Recognition of SdhE by a nanobody

A binder at this site on SdhE, the FAD assembly factor of Hyphomicrobium, faced a mixed surface. Charged and aliphatic side chains lay together on helices, beside loops and a C-terminal tail with exposed peptide groups. The problem was to cover the nonpolar parts while satisfying the polar groups that gave up their water.

Target sequence: MSDELEVRRRRALWRAGHRGTKELDILVGRFADARLAGMSLDDLEGFERFLKATEPEIQHWLLGPEGGAAGTEFADVVDEIRRFHGLA

Starting nanobody: QVQLQESGGGLVQAGGSLRLSCAASGSDSPFIEMGWYRQAPGKEREFVATITIGGGTNYADSVKGRFTISRDNAKNTVYLQMNSLKPEDTAVYYCAVKTLERLGPGLDNYYWGQGTQVTVSS

Modelled complex:
Amino acid sequence: MSDELEVRRRRALWRAGHRGTKELDILVGRFADARLAGMSLDDLEGFERFLKATEPEIQHWLLGPEGGAAGTEFADVVDEIRRFHGLA
Amino acid sequence: QVQLQESGGGLVQAGGSLRLSCAASGSDSPFIEMGWYRQAPGKEREFVATITIGGGTNYADSVKGRFTISRDNAKNTVYLQMNSLKPEDTAVYYCAVKTLERLGPGLDNYYWGQGTQVTVSS
Repeated sequence: MSDELEVRRRRALWRAGHRGTKELDILVGRFADARLAGMSLDDLEGFERFLKATEPEIQHWLLGPEGGAAGTEFADVVDEIRRFHGLA
Repeated sequence: QVQLQESGGGLVQAGGSLRLSCAASGSDSPFIEMGWYRQAPGKEREFVATITIGGGTNYADSVKGRFTISRDNAKNTVYLQMNSLKPEDTAVYYCAVKTLERLGPGLDNYYWGQGTQVTVSS
């Protein structure tokens, strides 16, 4: 029960910090470092789905011209990451 | 270590245009966000515009439609094209940049230029 959740949190943390570019490693990884332990189960599940998105998608949402992920299920988590870094 | 070189300020009549430039150097990491703030005498420094390395822009309501921010990532240079200038645009304009080492909300997380004066006469 709690062991399974801990394994999921550790895996999510590792994936958040290993996106393959310095920018995404920092933007996603540092956010996860600060917030992941405090996520509810529902929030963690949403974050796990977010981590399955491609690096170009995440980069577009965090840094691209539209400034967010409006119209997707990831709008809120992307806004949180942007606010955490002062990019909103 | 981060160095910012601003240029392009000056005196212009209302309705005129100016283009500001700011070249950034001295960082091993990317300049994730670059932009402009301004400060009129006796007032607080206020947001004008920012652009991320990926091209995401944000503008103060008072300048939307008149000012255009852009950047050249190869030169680490940000530009502010200011059209339809008004006397209330008169201020010292400061280049502001963030690196990956100094992310976060608030003005303390920017590196700042020395500022360039823009004066719009009626």

All structures and binding outcomes described here were computed, not measured. Numbering is sequential along each chain and follows no antibody scheme. Every mutation was in the nanobody, and each mutant was built from and compared with the current lead, initially the starting design.

1. What N58M and P105A did to predicted binding was weaken it. In CDR2, N58 had hydrogen-bonded to the backbone of target A88, whereas methionine only packed against that residue. In CDR3, alanine kept the proline's light contact with target F84, H85 and G86 but no longer reached R83. Either the lost bond or a looser loop could have been responsible.

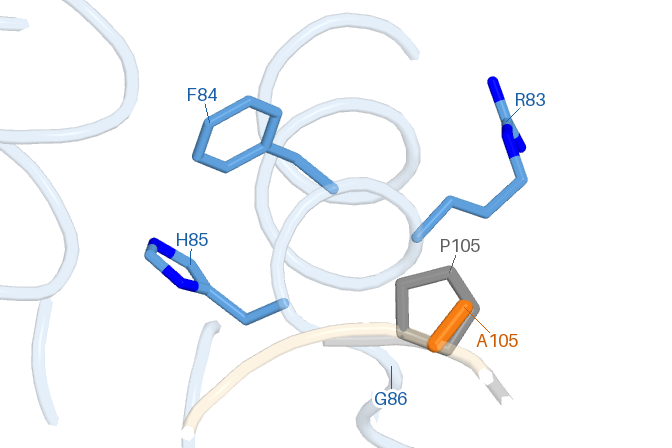
P105A beside target R83, F84, H85 and G86, with the old side chain gray, the new one orange and target residues blue. In every panel, a dashed line is a polar contact in that particular model; the text follows the consensus of the predictions, so the two can differ.

2. Introducing G56L brought a predicted decline in binding. This CDR2 glycine had made a backbone-to-backbone hydrogen bond with target L63; leucine instead lay against target P65 and G67. Binder E101 gained a salt bridge to target K22, while binder N58 lost its bond to target A88. The new contacts apparently did not repay the loss of close backbone pairing.

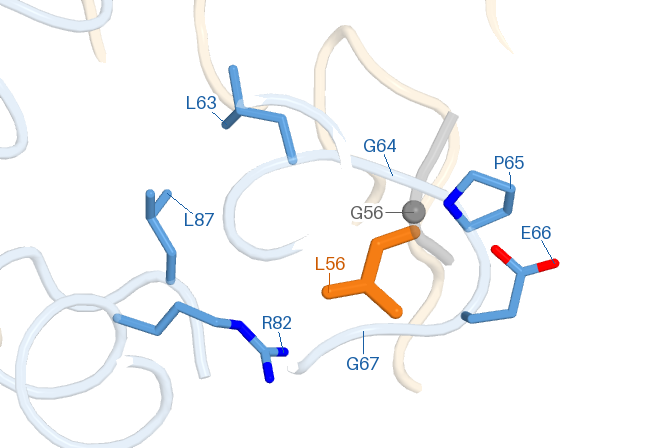
G56L with the target stretch from L63 to G67.

3. The binder was modified through S29Y and K98S, and its predicted affinity fell sharply. S29 in CDR1 had only grazed target K22, but K98 in CDR3 had hydrogen-bonded to the backbone of target G86. Serine was probably too short to replace it, although the mutant could not be placed reliably and the tyrosine may also have interfered.

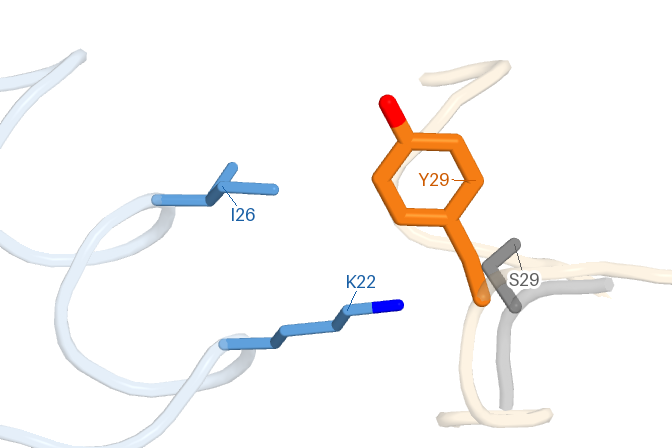
S29Y near target K22 and I26.

4. Once L103T was made, the modelled interaction was severely undermined. The CDR3 leucine had rested against target H85, and no dependable binding geometry emerged with threonine. A shorter, more polar side chain presumably covered the histidine ring less well.

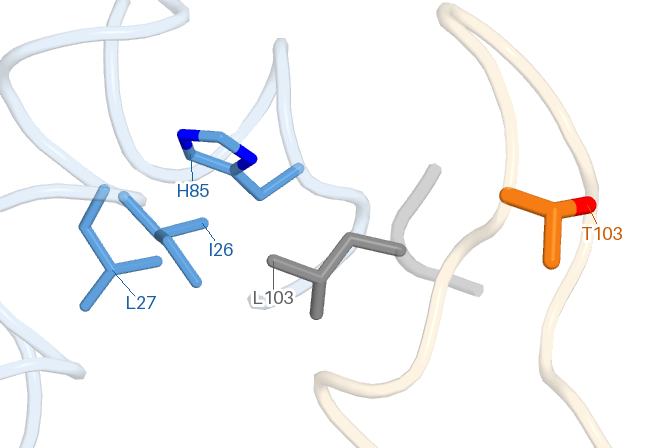
L103T, laid onto the earlier design's pose, with target I26, L27 and H85.

5. With L103S, the expected affinity fell steeply. Serine offered still less hydrocarbon to target H85, and the pose was again uncertain. The two substitutions suggested that this position needed nonpolar bulk.

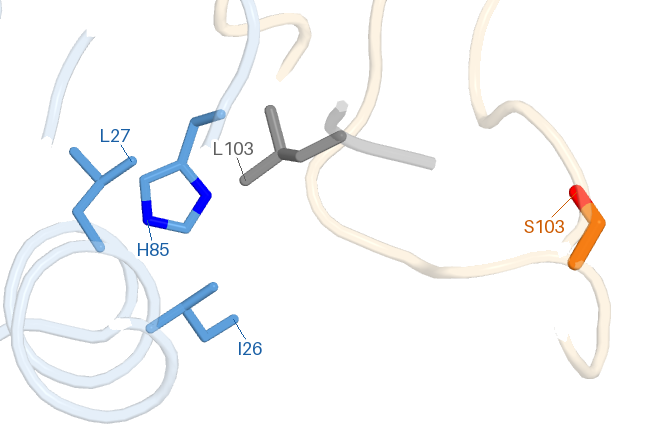
L103S, superimposed on the earlier design's pose, with target I26, L27 and H85.

6. The effect of K98Y and L100A was to weaken predicted binding greatly. L100 in CDR3 had packed against target K22, E23 and I26, with its backbone hydrogen-bonded to target R30. Alanine removed most of that side chain, and tyrosine removed the amine that had reached target G86. With no reliable pose and two changes, the blame could not be divided.

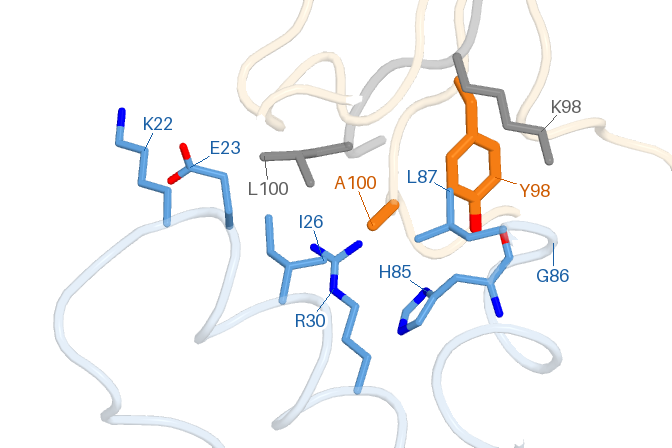
L100A and K98Y with target K22, E23, I26, R30 and G86.

7. Introducing G54F gave an improvement in predicted binding, and this mutant became the current lead. The CDR2 glycine had scarcely met target L63, G64 and P65, whereas phenylalanine packed against target Q59 and L63. The ring probably buried nonpolar surface that glycine had left open. The gain came even though binder N58 lost its bond to target A88.

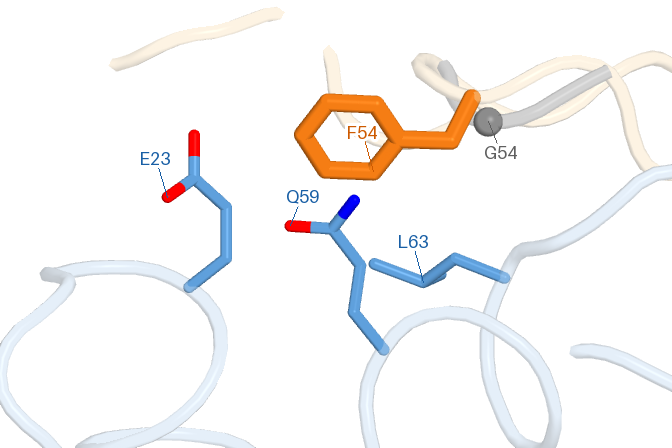
G54F with target E23, Q59 and L63.

8. When T99D and E101F were made in CDR3, predicted affinity fell. Position 99 had no persistent target contact before or after. E101 had lightly brushed target K22 and R30, and phenylalanine kept neither contact. Removing an acid near two basic residues may have cost some attraction, but the contacts alone did not explain the decline.

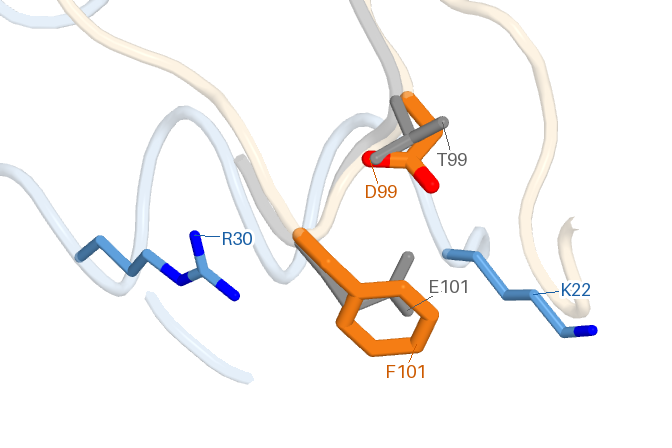
E101F and T99D with target K22 and R30.

9. Once L103Y and G104A were made, the computed interaction was badly undermined. Both CDR3 residues had engaged target H85, leucine through its side chain and glycine through a hydrogen bond between backbones. The larger ring or the added methyl may have crowded this arrangement, though no trustworthy pose was available to show it.

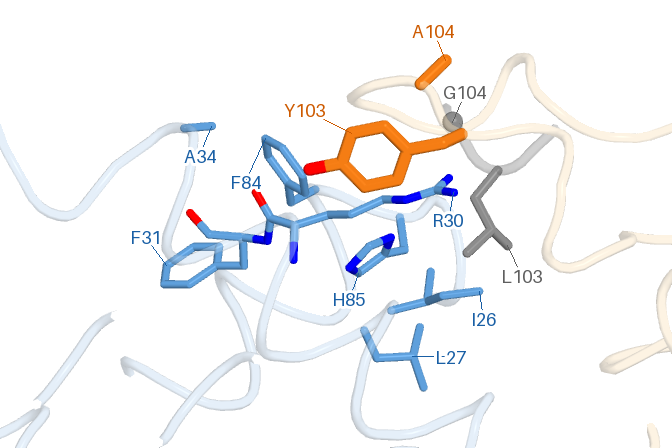
L103Y and G104A with target I26, L27, R30, F84 and H85.

10. With P30W and N58L, predicted affinity stayed about where it was. Tryptophan in CDR1 and leucine in CDR2 turned glancing contacts into packing against target E23 and A88, respectively. Binder I32 meanwhile traded target E23 for L27. Added contact thus brought no evident net benefit, and the current lead was retained.

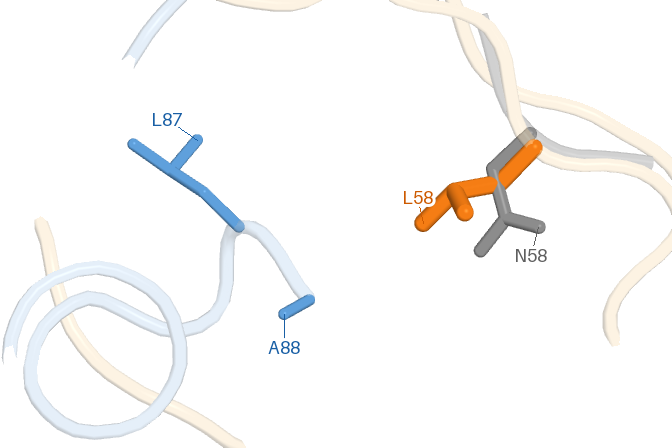
N58L beside target L87 and A88.

11. What I32V and F54H did to modelled binding was weaken it drastically. I32 in CDR1 had lain against target E23 and L63, and F54 against target Q59 and L63. One side chain became shorter and the other more polar, plausibly eroding the nonpolar cover of that shared leucine, but the resulting pose was uncertain.

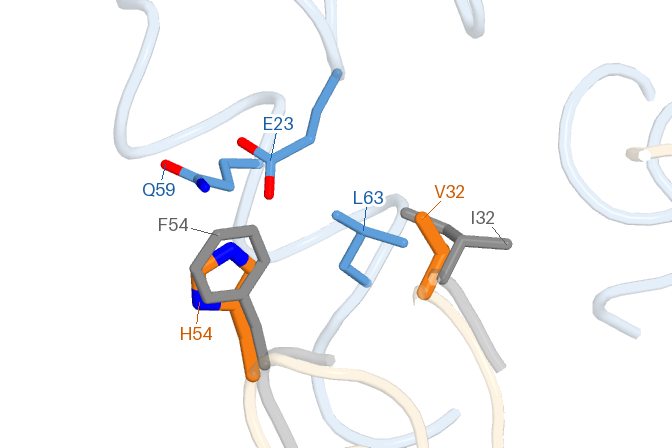
F54H and I32V with target E23, Q59 and L63.

12. Introducing E33L and G55F improved predicted binding, and both passed into the current lead. Position 33 in CDR1 packed against target L87 before and after, but now offered hydrocarbon in place of a carboxylate that is costly to strip of water. F55 in CDR2, like the glycine, only skimmed target L63, G64 and P65. The leucine pairing was the more obvious explanation, although neither mutation was tested alone.

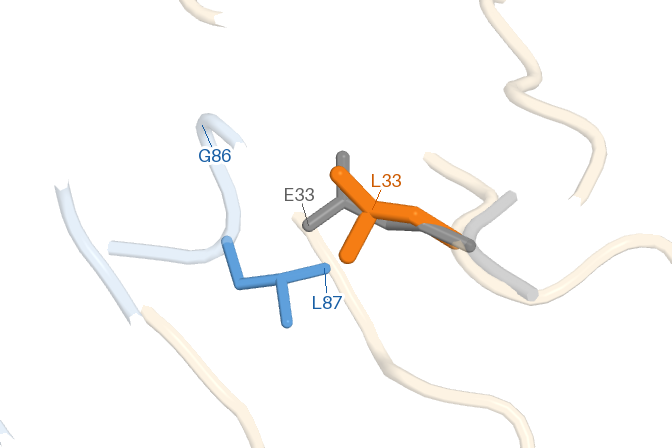
E33L beside target G86 and L87.

13. The binder next received L33F and N58S, and its expected affinity fell sharply. In the current lead, L33 packed against target L87 and N58 hydrogen-bonded to that residue's backbone. Phenylalanine may have been too large or serine too short; the mutant gave no credible pose to settle the matter.

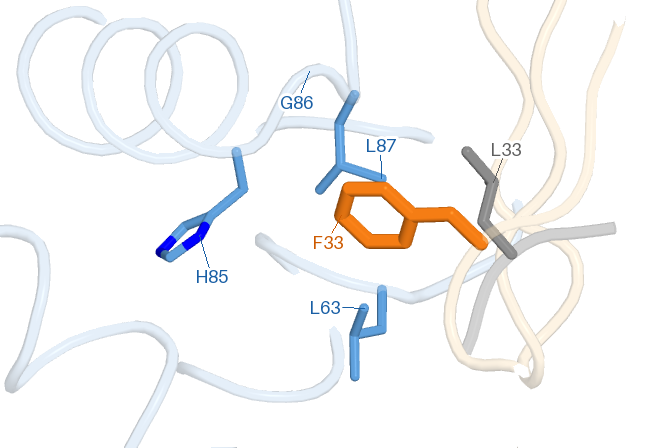
L33F with target L63, H85, G86 and L87.

14. Once E101F was made alone, the predicted interaction was greatly undermined, and the binder could not be positioned with confidence. The glutamate had made only marginal contact with target R30, too little to account for such a loss. As with mutant 8, charge attraction or the shape of CDR3 may have been involved.

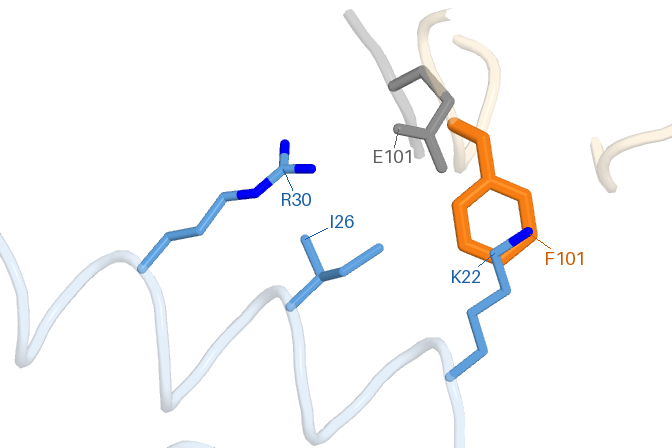
E101F, overlaid on the earlier design's pose, with target K22, I26 and R30.

15. With F54S and P105L, computed affinity fell steeply. Serine removed the ring that had covered target Q59 and L63, while leucine replaced a proline at the fringe of target R83 to G86. Lost packing and lost loop rigidity were both possible causes, since the mutant's placement was unreliable.

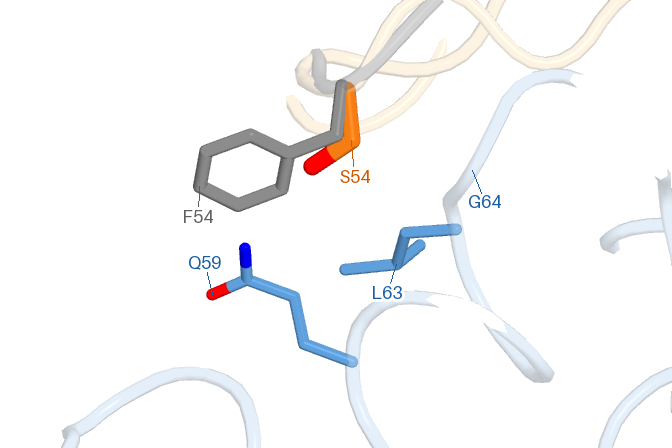
F54S, laid onto the earlier design's pose, with target Q59, L63 and G64.

16. What L103T did to predicted binding in this later lead was weaken it, though less severely than in mutant 4. Threonine still packed against target H85 and even hydrogen-bonded to it. The added bond apparently did not compensate for leucine's greater nonpolar surface.

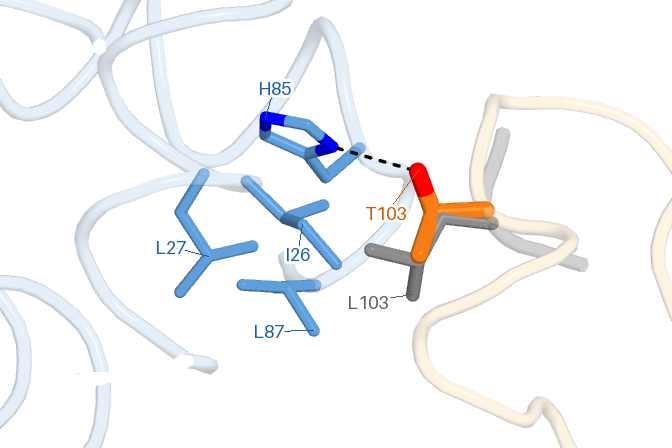
L103T with target I26, L27, H85 and L87.

17. Introducing K98Q and G104F brought a large decline in predicted binding. Glutamine made no lasting contact where lysine had bonded to the backbone of target G86. Phenylalanine lost the glycine's backbone bond to target H85 and merely grazed target R30. The loss of two neighboring polar anchors probably loosened the hold of CDR3 on the tail.

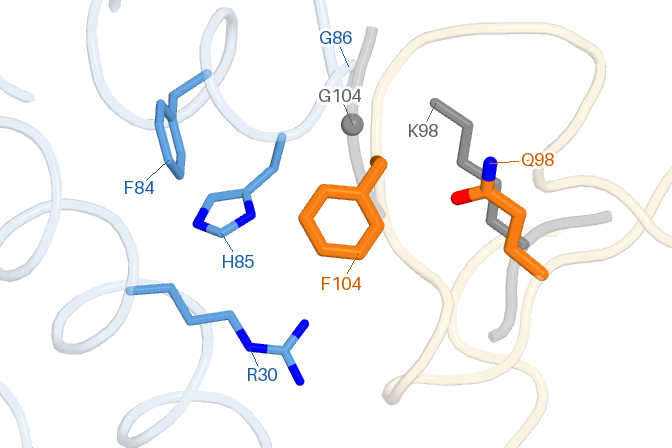
G104F and K98Q with target R30, F84, H85 and G86.

18. It was through P30H and F55W that the binder was next modified, and its predicted affinity rose, making this the current lead. Proline had hardly reached target E23, but histidine both packed against it and formed a hydrogen bond. W55 remained peripheral to target L63, G64 and P65, and the backbone bond from binder L100 to target R30 was lost. A polar ring plausibly suited the glutamate, although the tryptophan's share was not isolated.

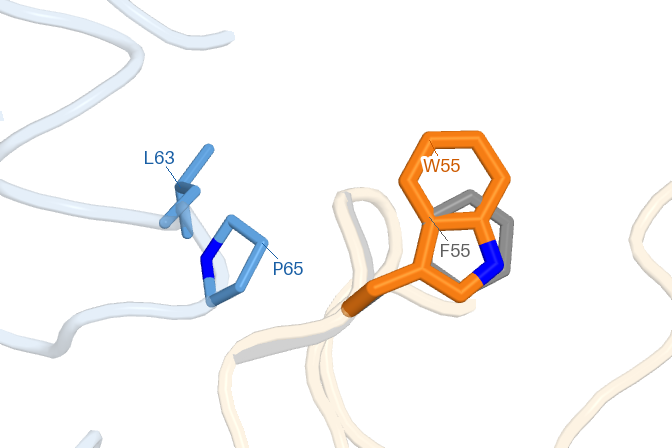
F55W near target L63 and P65.

19. Once H30P and F54G were made, the modelled interaction was weakened. These reversions gave up the hydrogen bond and packing at target E23, together with the packing on target Q59 and L63, leaving only faint contacts. The result agreed with the earlier gains without separating the two positions.

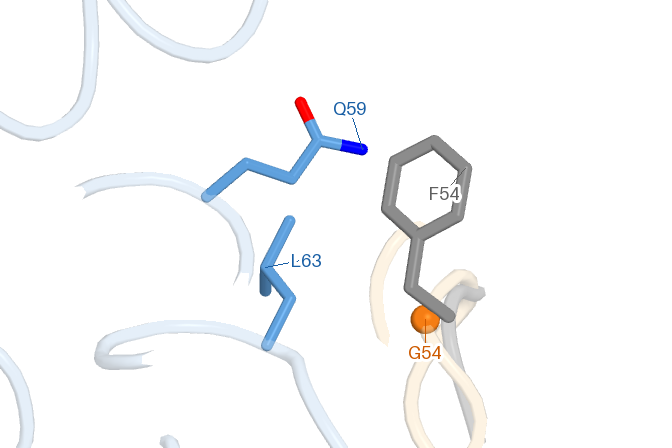
F54G with target Q59 and L63.

The best design overall was mutant 18, which differed from the start by P30H, E33L, G54F and G55W. It was predicted to bind far better than the starting nanobody, with a confidently modelled interface.

Final nanobody: QVQLQESGGGLVQAGGSLRLSCAASGSDSHFILMGWYRQAPGKEREFVATITIFWGTNYADSVKGRFTISRDNAKNTVYLQMNSLKPEDTAVYYCAVKTLERLGPGLDNYYWGQGTQVTVSS

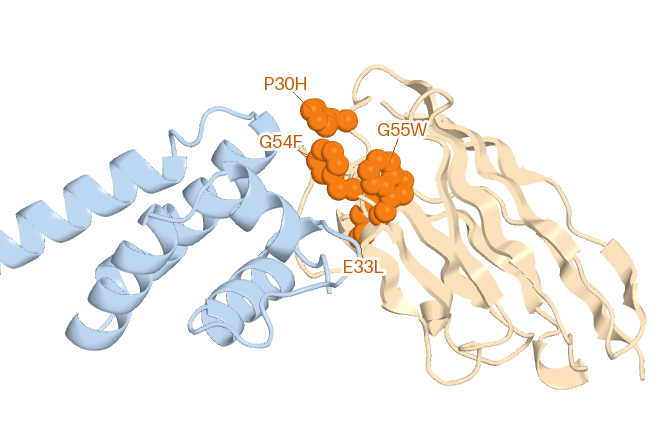
The whole final complex, with the target pale blue, the binder pale orange and side chains that differ from the start as orange spheres.

For this target, the predictions favored nonpolar packing secured by hydrogen bonds to exposed backbone. Target L63 was covered by binder I32, T52 and an aromatic ring at 54, the only gain traced to a single mutation. Binder T52 and G56 bonded to that leucine's backbone. The target's tail was best met by leucines at binder positions 33 and 103, against L87 and H85, with binder K98 and G104 bonding to the backbone of G86 and H85. Binder L100 covered target K22, E23 and I26, and a hydrogen-bonding ring at binder position 30 appeared to suit E23. Aromatic residues at 55 accompanied gains but had no clear contact role.

The predictions argued against small polar residues at binder position 103, leucine in place of G56, and phenylalanine in place of E101. On the weaker evidence of paired mutations, they also discouraged replacing K98, G104 or P105, shrinking I32 or L100, enlarging L33, and putting a polar residue at 54.